User: A cysteine sits among histidines in the loops of this site on a Ruminococcus phosphoesterase. The binder is a 67-residue minibinder.

Target sequence: MQILVLSDSHGKYDTMRDVLLAHLDADMAIHCGDGEQDVAHFLEEYPERRGWIHIVRGNCDHSEDVPEEQVFQLPYGHRAFVVHGHRQMYGDYIGHLVHLAKQHGADLVLFGHTHIRMDRIINNVIVFNPGSTAQPRDGMPEAYGLIDILPTGIQISYDEVRNTSLEYMHVF

Starting binder: MKIVASYEVAKELVRLHAKRYDGVDTSEFTDADFDIFIYDLEEMLYYGADARIRKLIEEYGLDITFQ

The predicted pose of the binder on its target:
């Protein structure tokens, strides 16, 4: 199973769309928040993708139709807990995220908010932030993540948004 | 967009917003925790997600402007 993970698109629809279109063969896409209008715009153009892409509500998102948290059952007994993370961002915030994951029986927590990539394992929980497709704060290019759920374990990789638009460079 | 207020008034906005909208208890917050949440409110202002902030300011008569 492959999961496309992105976050914090903040109204940069075209860059988020390019990422989604480059990975339509992924089994699902997860947006970790601060992009509800971008996802809504994508589903207006690609309504057949309703149910393939999921989003949680970030601090800049206010729609009641977007859940604050989601839990996904994954193959081989894995479970993902998804939250934007802004409500956990005090004190030992990584500890807060791990605690929430364990409360939901999850061994994978996906979050956003910081615009900073993170790939850590703490107390048998993978803590993952894909960074931002729009405005990274970690000194790196705009990024997103790919998660492969294998019989042997979970594999995580990053890719850069600019790699999804290489076909446009040949036109000009 | 930045919050223009005294630090004590800015922290009061954080307490009100966190309680009403985030379900977060701020009674144990350090100033570092408040600074993070103030930055989050300024991010919301920057991206135009500010209706809740403006409602709290009006409702509680907070001495806050934006720049």

How are mutations judged?

Expert: Structures and outcomes alike are computed, by comparing predicted interfaces, and nothing is measured. Each round mutates the current lead, initially the starting binder, and is compared with it.

User: Binder Asp40, in helix 2, rests against target His113 and hydrogen-bonds to it. Which way does affinity move with Asp40Asn?

Expert: Predicted affinity stays about put, so the lead is unchanged. Asparagine keeps the hydrogen bond, suggesting that the charge is dispensable.

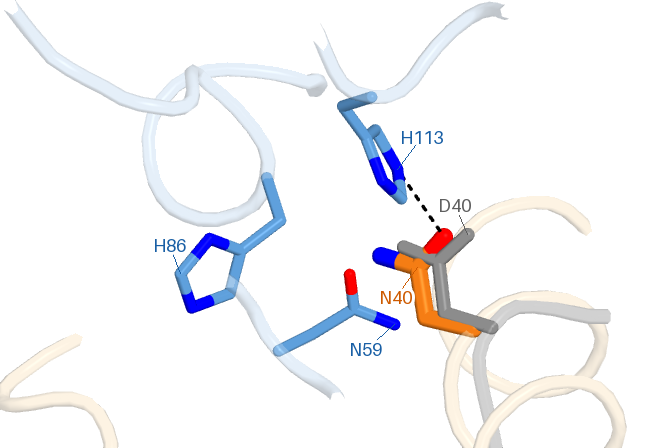
Asp40Asn near target Asn59, His86 and His113, with the old side chain gray, the new orange and target residues blue. Only one of the repeated predictions is pictured each time, with dashes for its possible hydrogen bonds; the text goes by what most predictions agree on, which may be fewer bonds.

User: Loop residue Phe29 lies against target Tyr90. Glu43, in helix 2, hydrogen-bonds to target Asn59 and forms a salt bridge with Arg137, though near the like-charged Asp34. Are Phe29Leu and Glu43Ile tolerated together?

Expert: No, predicted affinity falls sharply, and no reliable pose emerges. Isoleucine cannot make those polar bonds and leucine has no ring, so either could be responsible.

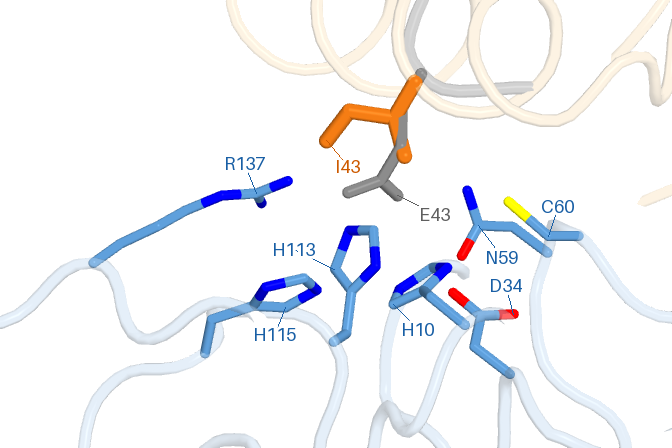
Glu43Ile, overlaid on the lead's pose, near target Asp34, Asn59 and Arg137.

User: Asp22, in helix 1, leans on target Arg87. Would Asp22Ser with Phe29Leu, beside target Tyr90, hurt the grip?

Expert: Yes, modelled binding weakens greatly, leaving the placement uncertain. The pair removes both an acid beside arginine and a ring beside tyrosine.

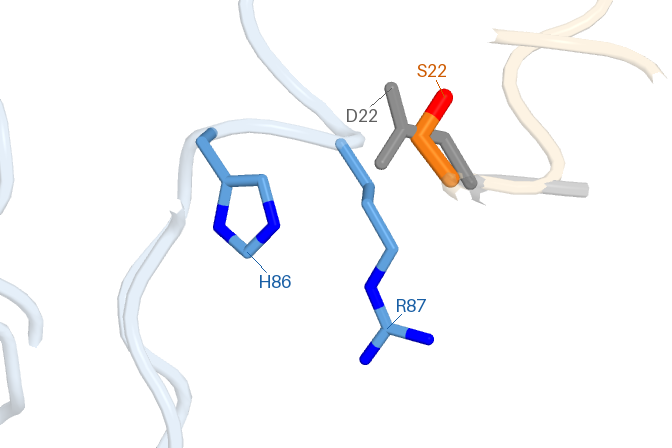
Asp22Ser, overlaid on the lead's pose, near target His86 and Arg87.

User: At those same contacts, do Asp22Asn and Phe29Ile raise, lower or preserve binding?

Expert: They lower predicted binding steeply, again without a dependable pose. Asparagine keeps aspartate's shape and isoleucine stays hydrophobic, so charge, aromaticity or both may matter.

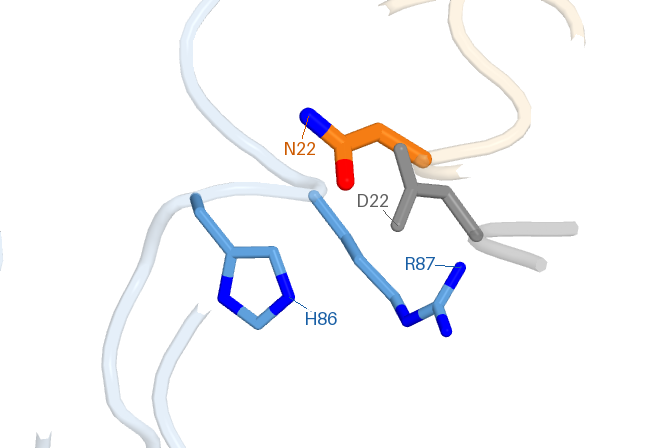
Asp22Asn near target His86 and Arg87.

User: Back at target His113, which way does affinity go with Asp40Ser?

Expert: Upward, in the prediction, and this becomes the current lead. Ser40 hydrogen-bonds to target Asn59. Since neutral asparagine brought no gain, serine's smaller size may be what suits this spot.

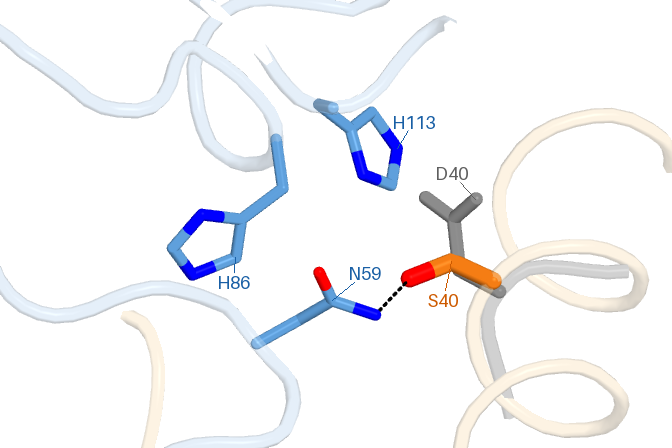
Asp40Ser near target Asn59, His86 and His113.

User: Tyr21, in helix 1, has no stable target contact, while loop residue Val24 touches target Arg87 and Tyr90. Is Tyr21Asn plus Val24Tyr tolerated?

Expert: No, much of the predicted affinity is lost, along with any clear pose. A ring may crowd valine's space, or Tyr21 may support the binder's fold.

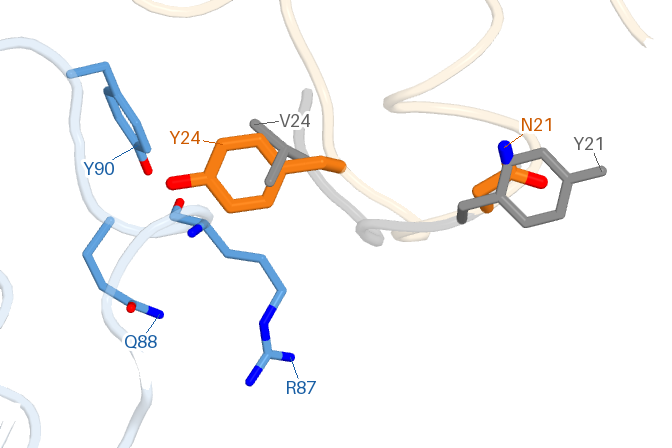
Val24Tyr and Tyr21Asn, overlaid on the lead's pose, near target Arg87, Gln88 and Tyr90.

User: Ser40 bonds to target Asn59. Tyr47, also in helix 2, sits against target His10 and Cys60 and hydrogen-bonds to Gln135. Would Ser40Lys with Tyr47Phe hurt binding?

Expert: Yes, severely by the prediction, which cannot place the binder with confidence. Lysine adds length and positive charge, while phenylalanine lacks the hydroxyl for Gln135. Their effects cannot be separated.

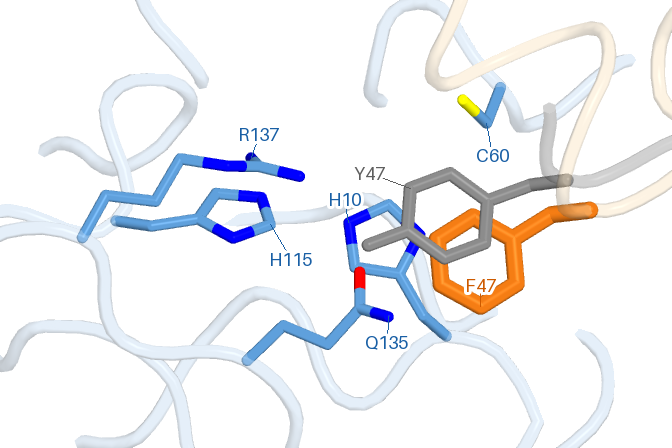
Tyr47Phe near target His10, Cys60 and Gln135.

User: Met44, in helix 2, contacts target Asn59 and Cys60. Does Met44Val raise, lower or preserve binding?

Expert: It lowers predicted binding. Valine touches the same residues, and binder Tyr21 gains a backbone hydrogen bond to target Arg87, so the contacts don't explain the drop. Valine's branching may suit the helix poorly.

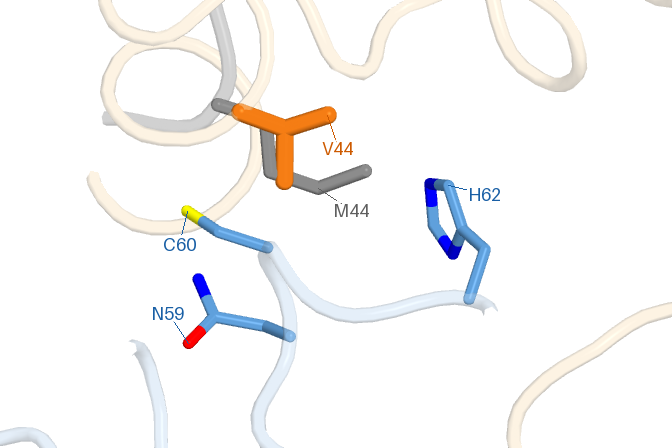
Met44Val near target Asn59, Cys60 and His62.

User: Arg52, in helix 3, touches target His62 near the like-charged Arg57. Where does affinity go with Arg52Thr plus Ser40Tyr, at the bond to target Asn59?

Expert: Far downward, as modelled, with no settled pose. Any relief from repulsion may be outweighed by tyrosine's bulk or by losing the His62 contact.

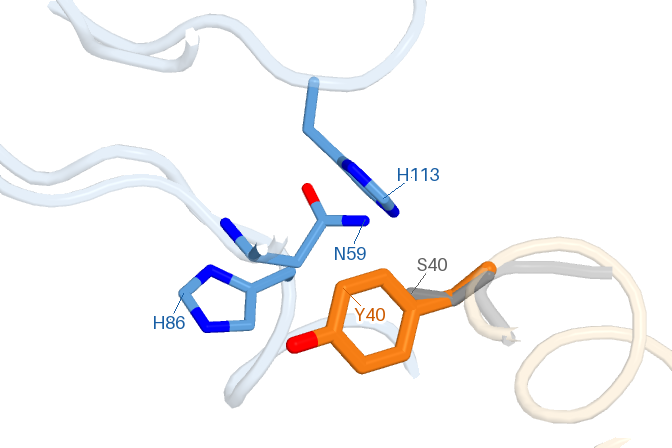
Ser40Tyr, overlaid on the lead's pose, near target Asn59, His86 and His113.

User: Is Asp22Ser tolerated alone, beside target Arg87?

Expert: No, predicted affinity drops heavily and the pose becomes unreliable. The arginine probably favors an acidic partner. This mutation could account for the earlier loss with Phe29Leu, so Phe29's own importance stays unproven.

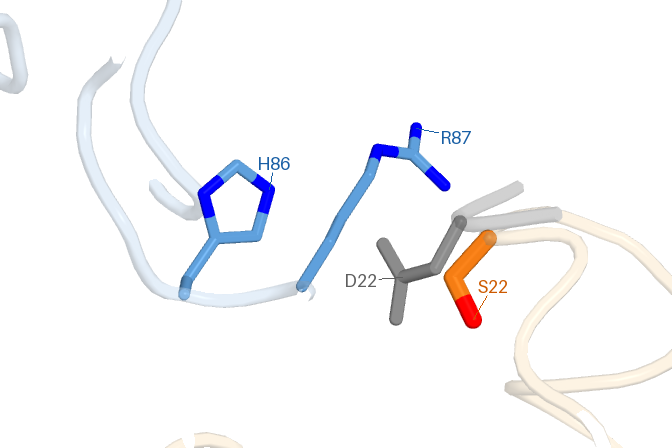
Asp22Ser near target His86 and Arg87.

User: Val24 sits against target Arg87 and Tyr90. Would Val24Asp hurt the grip?

Expert: Yes, predicted binding is far weaker, with no convincing placement. Despite the nearby arginine, this spot seems to favor a compact nonpolar group, perhaps because burying a charge is costly.

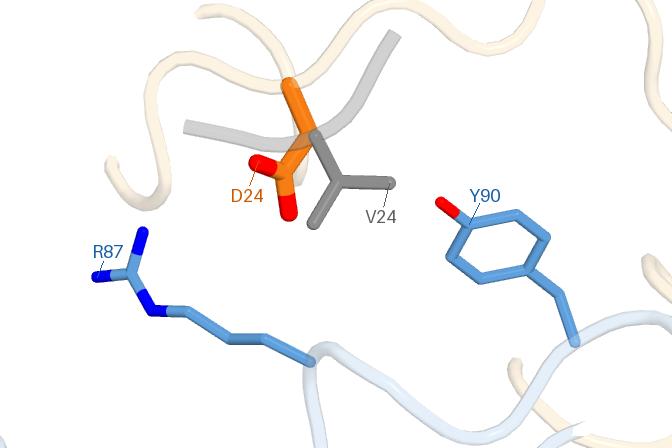
Val24Asp near target Arg87 and Tyr90.

User: Tyr47 meets target His10, Cys60 and Gln135. Does Tyr47Thr raise, lower or preserve binding?

Expert: It greatly lowers computed binding, and the pose is uncertain. Threonine has a hydroxyl but probably lacks the reach and flat surface to span those residues.

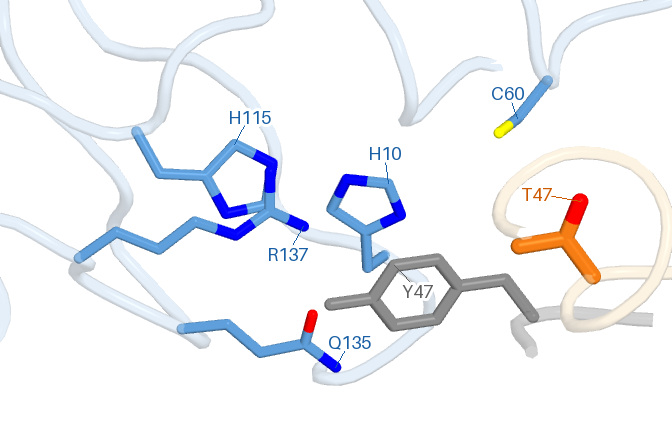
Tyr47Thr near target His10, Cys60 and Gln135.

User: Asp50, in helix 3, makes no lasting contact with the target. Which way does Asp50Tyr move affinity?

Expert: Steeply downward in the prediction, with no trustworthy pose. Contacts offer no explanation, though aspartate may stabilize the start of its helix.

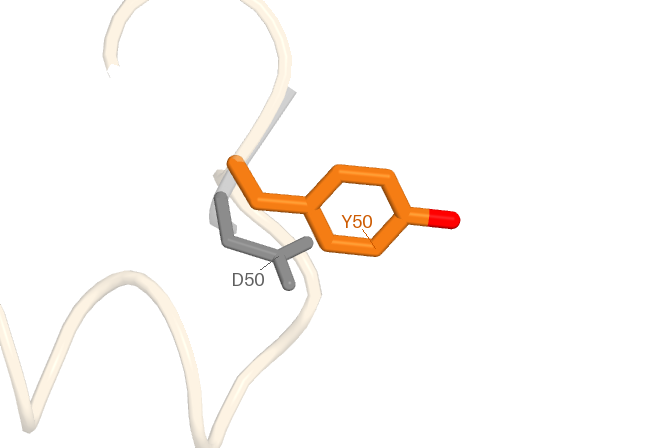
Asp50Tyr, with no target residue close enough to draw.

User: In the current lead, Glu43 touches target His10 and Cys60, hydrogen-bonds to Asn59 and His115, and pairs with Arg137, still near Asp34. Is Glu43His tolerated?

Expert: No, the predicted loss is large and the binder has no clear position. Like isoleucine, histidine cannot form the salt bridge. The acid's bonds apparently outweigh repulsion from Asp34.

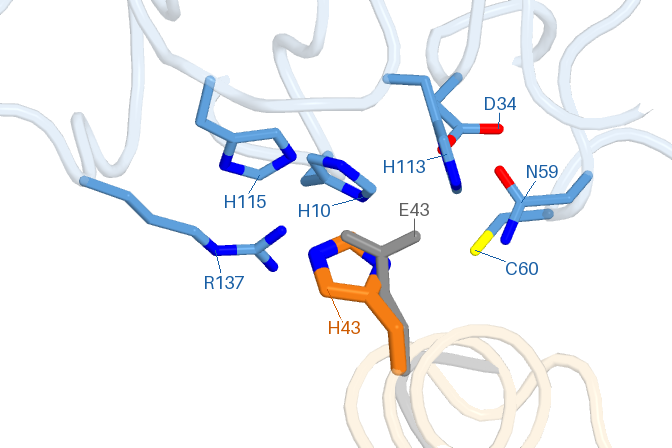
Glu43His, overlaid on the lead's pose, near target Asn59, His115 and Arg137.

User: Asp22 touches target Arg87, and Met44 touches target Asn59 and Cys60. Would Asp22Glu with Met44Glu hurt binding?

Expert: No, predicted binding improves, and both enter the current lead. Glu22 hydrogen-bonds to target His86 and makes a salt bridge and a backbone hydrogen bond with Arg87. Glu44 keeps only the Asn59 contact. Binder Glu43 loses its hydrogen bond to target His115, and binder Ala49 its backbone bond to target His62. The longer acid at 22 plausibly helps, but neither mutation is tested alone.

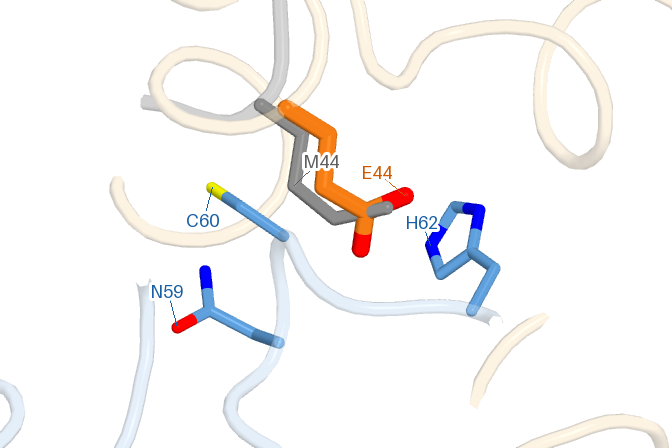
Met44Glu near target Asn59, Cys60 and His62.

User: In helix 2, Phe37 rests on target Tyr90 and Tyr46 only grazes target Gln135. Do Phe37Trp and Tyr46Gln raise, lower or preserve binding?

Expert: They raise predicted binding, and both join the current lead. Trp37 lies against target Arg87 and hydrogen-bonds to the backbone of Met89, while Gln46 hydrogen-bonds to Gln135. Binder Glu22 now also rests on target His86, and binder Glu43 touches target His10 while nearing the like-charged Asp8. Tryptophan's ring NH and glutamine's amide could each contribute.

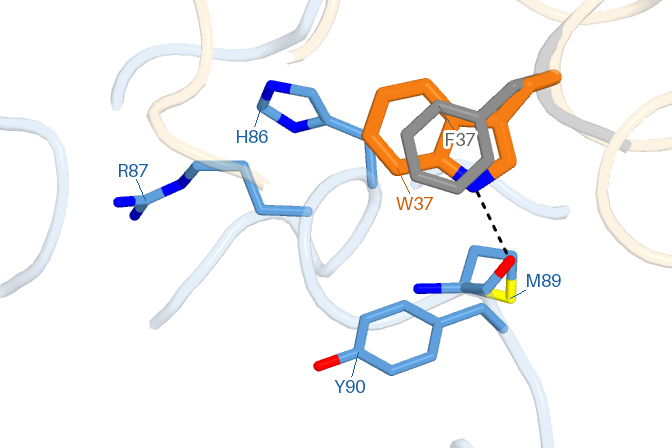
Phe37Trp near target Arg87, Met89 and Tyr90.

User: Neither Ser6, in a loop, nor Glu58, in helix 3, has a consistent target contact. Where does affinity go with Ser6Glu and Glu58Lys?

Expert: Essentially nowhere, by the prediction, so the lead stands. Neither new residue engages the target, which likely explains it, although binder Ser40 loses a backbone hydrogen bond to target Asn59.

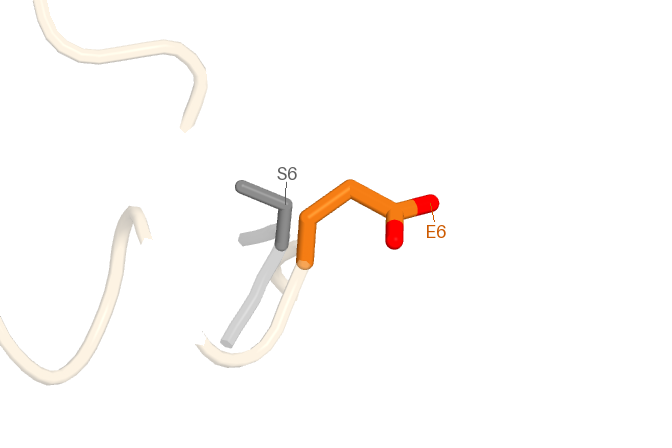
Ser6Glu, with no target residue close enough to draw.

User: Glu44 touches target Asn59. Is Glu44Tyr tolerated?

Expert: No, predicted affinity falls a long way, even though tyrosine touches target Asn59 and Cys60 and hydrogen-bonds to the Asn59 backbone. Binder Glu43 moves away from target Asp8, and Ser40 loses its backbone bond to Asn59, but that bond also disappeared harmlessly last round. The contacts don't explain this result. A rigid ring may fit worse than a flexible chain.

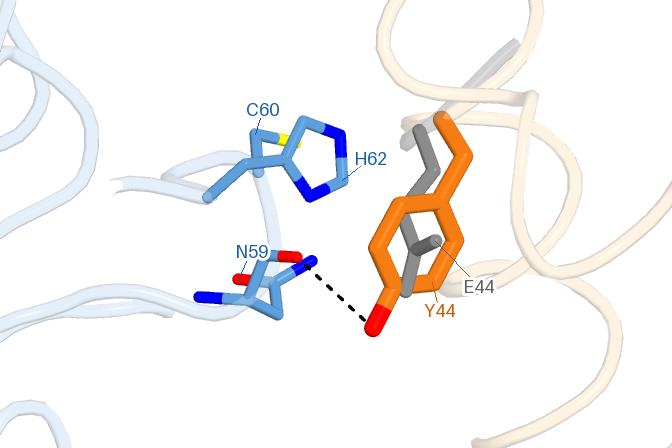
Glu44Tyr near target Asn59, Cys60 and His62.

User: Which design is best overall?

Expert: The one carrying Asp22Glu, Phe37Trp, Asp40Ser, Met44Glu and Tyr46Gln. It has a confidently modelled interface and is predicted to bind far better than the start.

Final binder: MKIVASYEVAKELVRLHAKRYEGVDTSEFTDADFDIWIYSLEEELQYGADARIRKLIEEYGLDITFQ

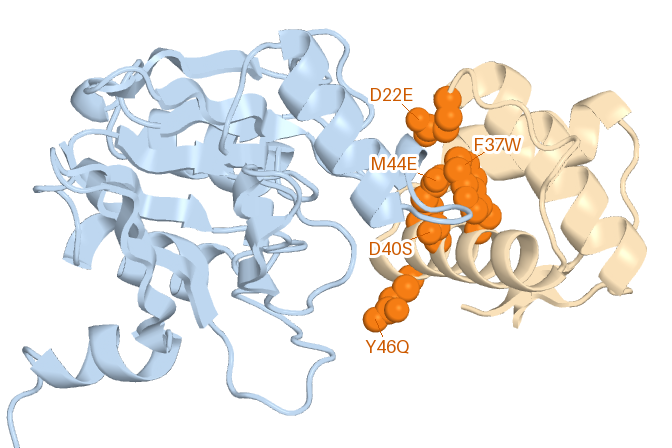
The final complex, with the target pale blue, the binder pale orange and side chains that differ from the start as orange spheres.

User: What does this target want from a binder?

Expert: The predictions favor a helix 2 that carries an acid at 43 for target Arg137, Asn59 and His115, and tyrosine at 47 for His10, Cys60 and Gln135. They favor a small polar residue at 40, where serine's backbone bonds to target Asn59 and its side chain to His113 in the final model. Position 44 seems to suit a flexible, unbranched chain.

Around target His86 and Arg87, they favor an acid at binder position 22 and a compact nonpolar residue at 24. Glutamates at 22 and 44 are supported only as a pair, as are Trp37 and Gln46. Binder Phe29 and Asp33 against target Tyr90, Ile36 against Met89, Tyr39 against Arg137, Ala49 against Cys60 and Arg52 against His62 complete the interface, though none is tested alone.

The predictions disfavor serine at 22, aspartate at 24, histidine at 43, valine or tyrosine at 44, threonine at 47, and possibly bulk at 40. They also disfavor tyrosine at 50, so a position without target contacts is not necessarily free to change.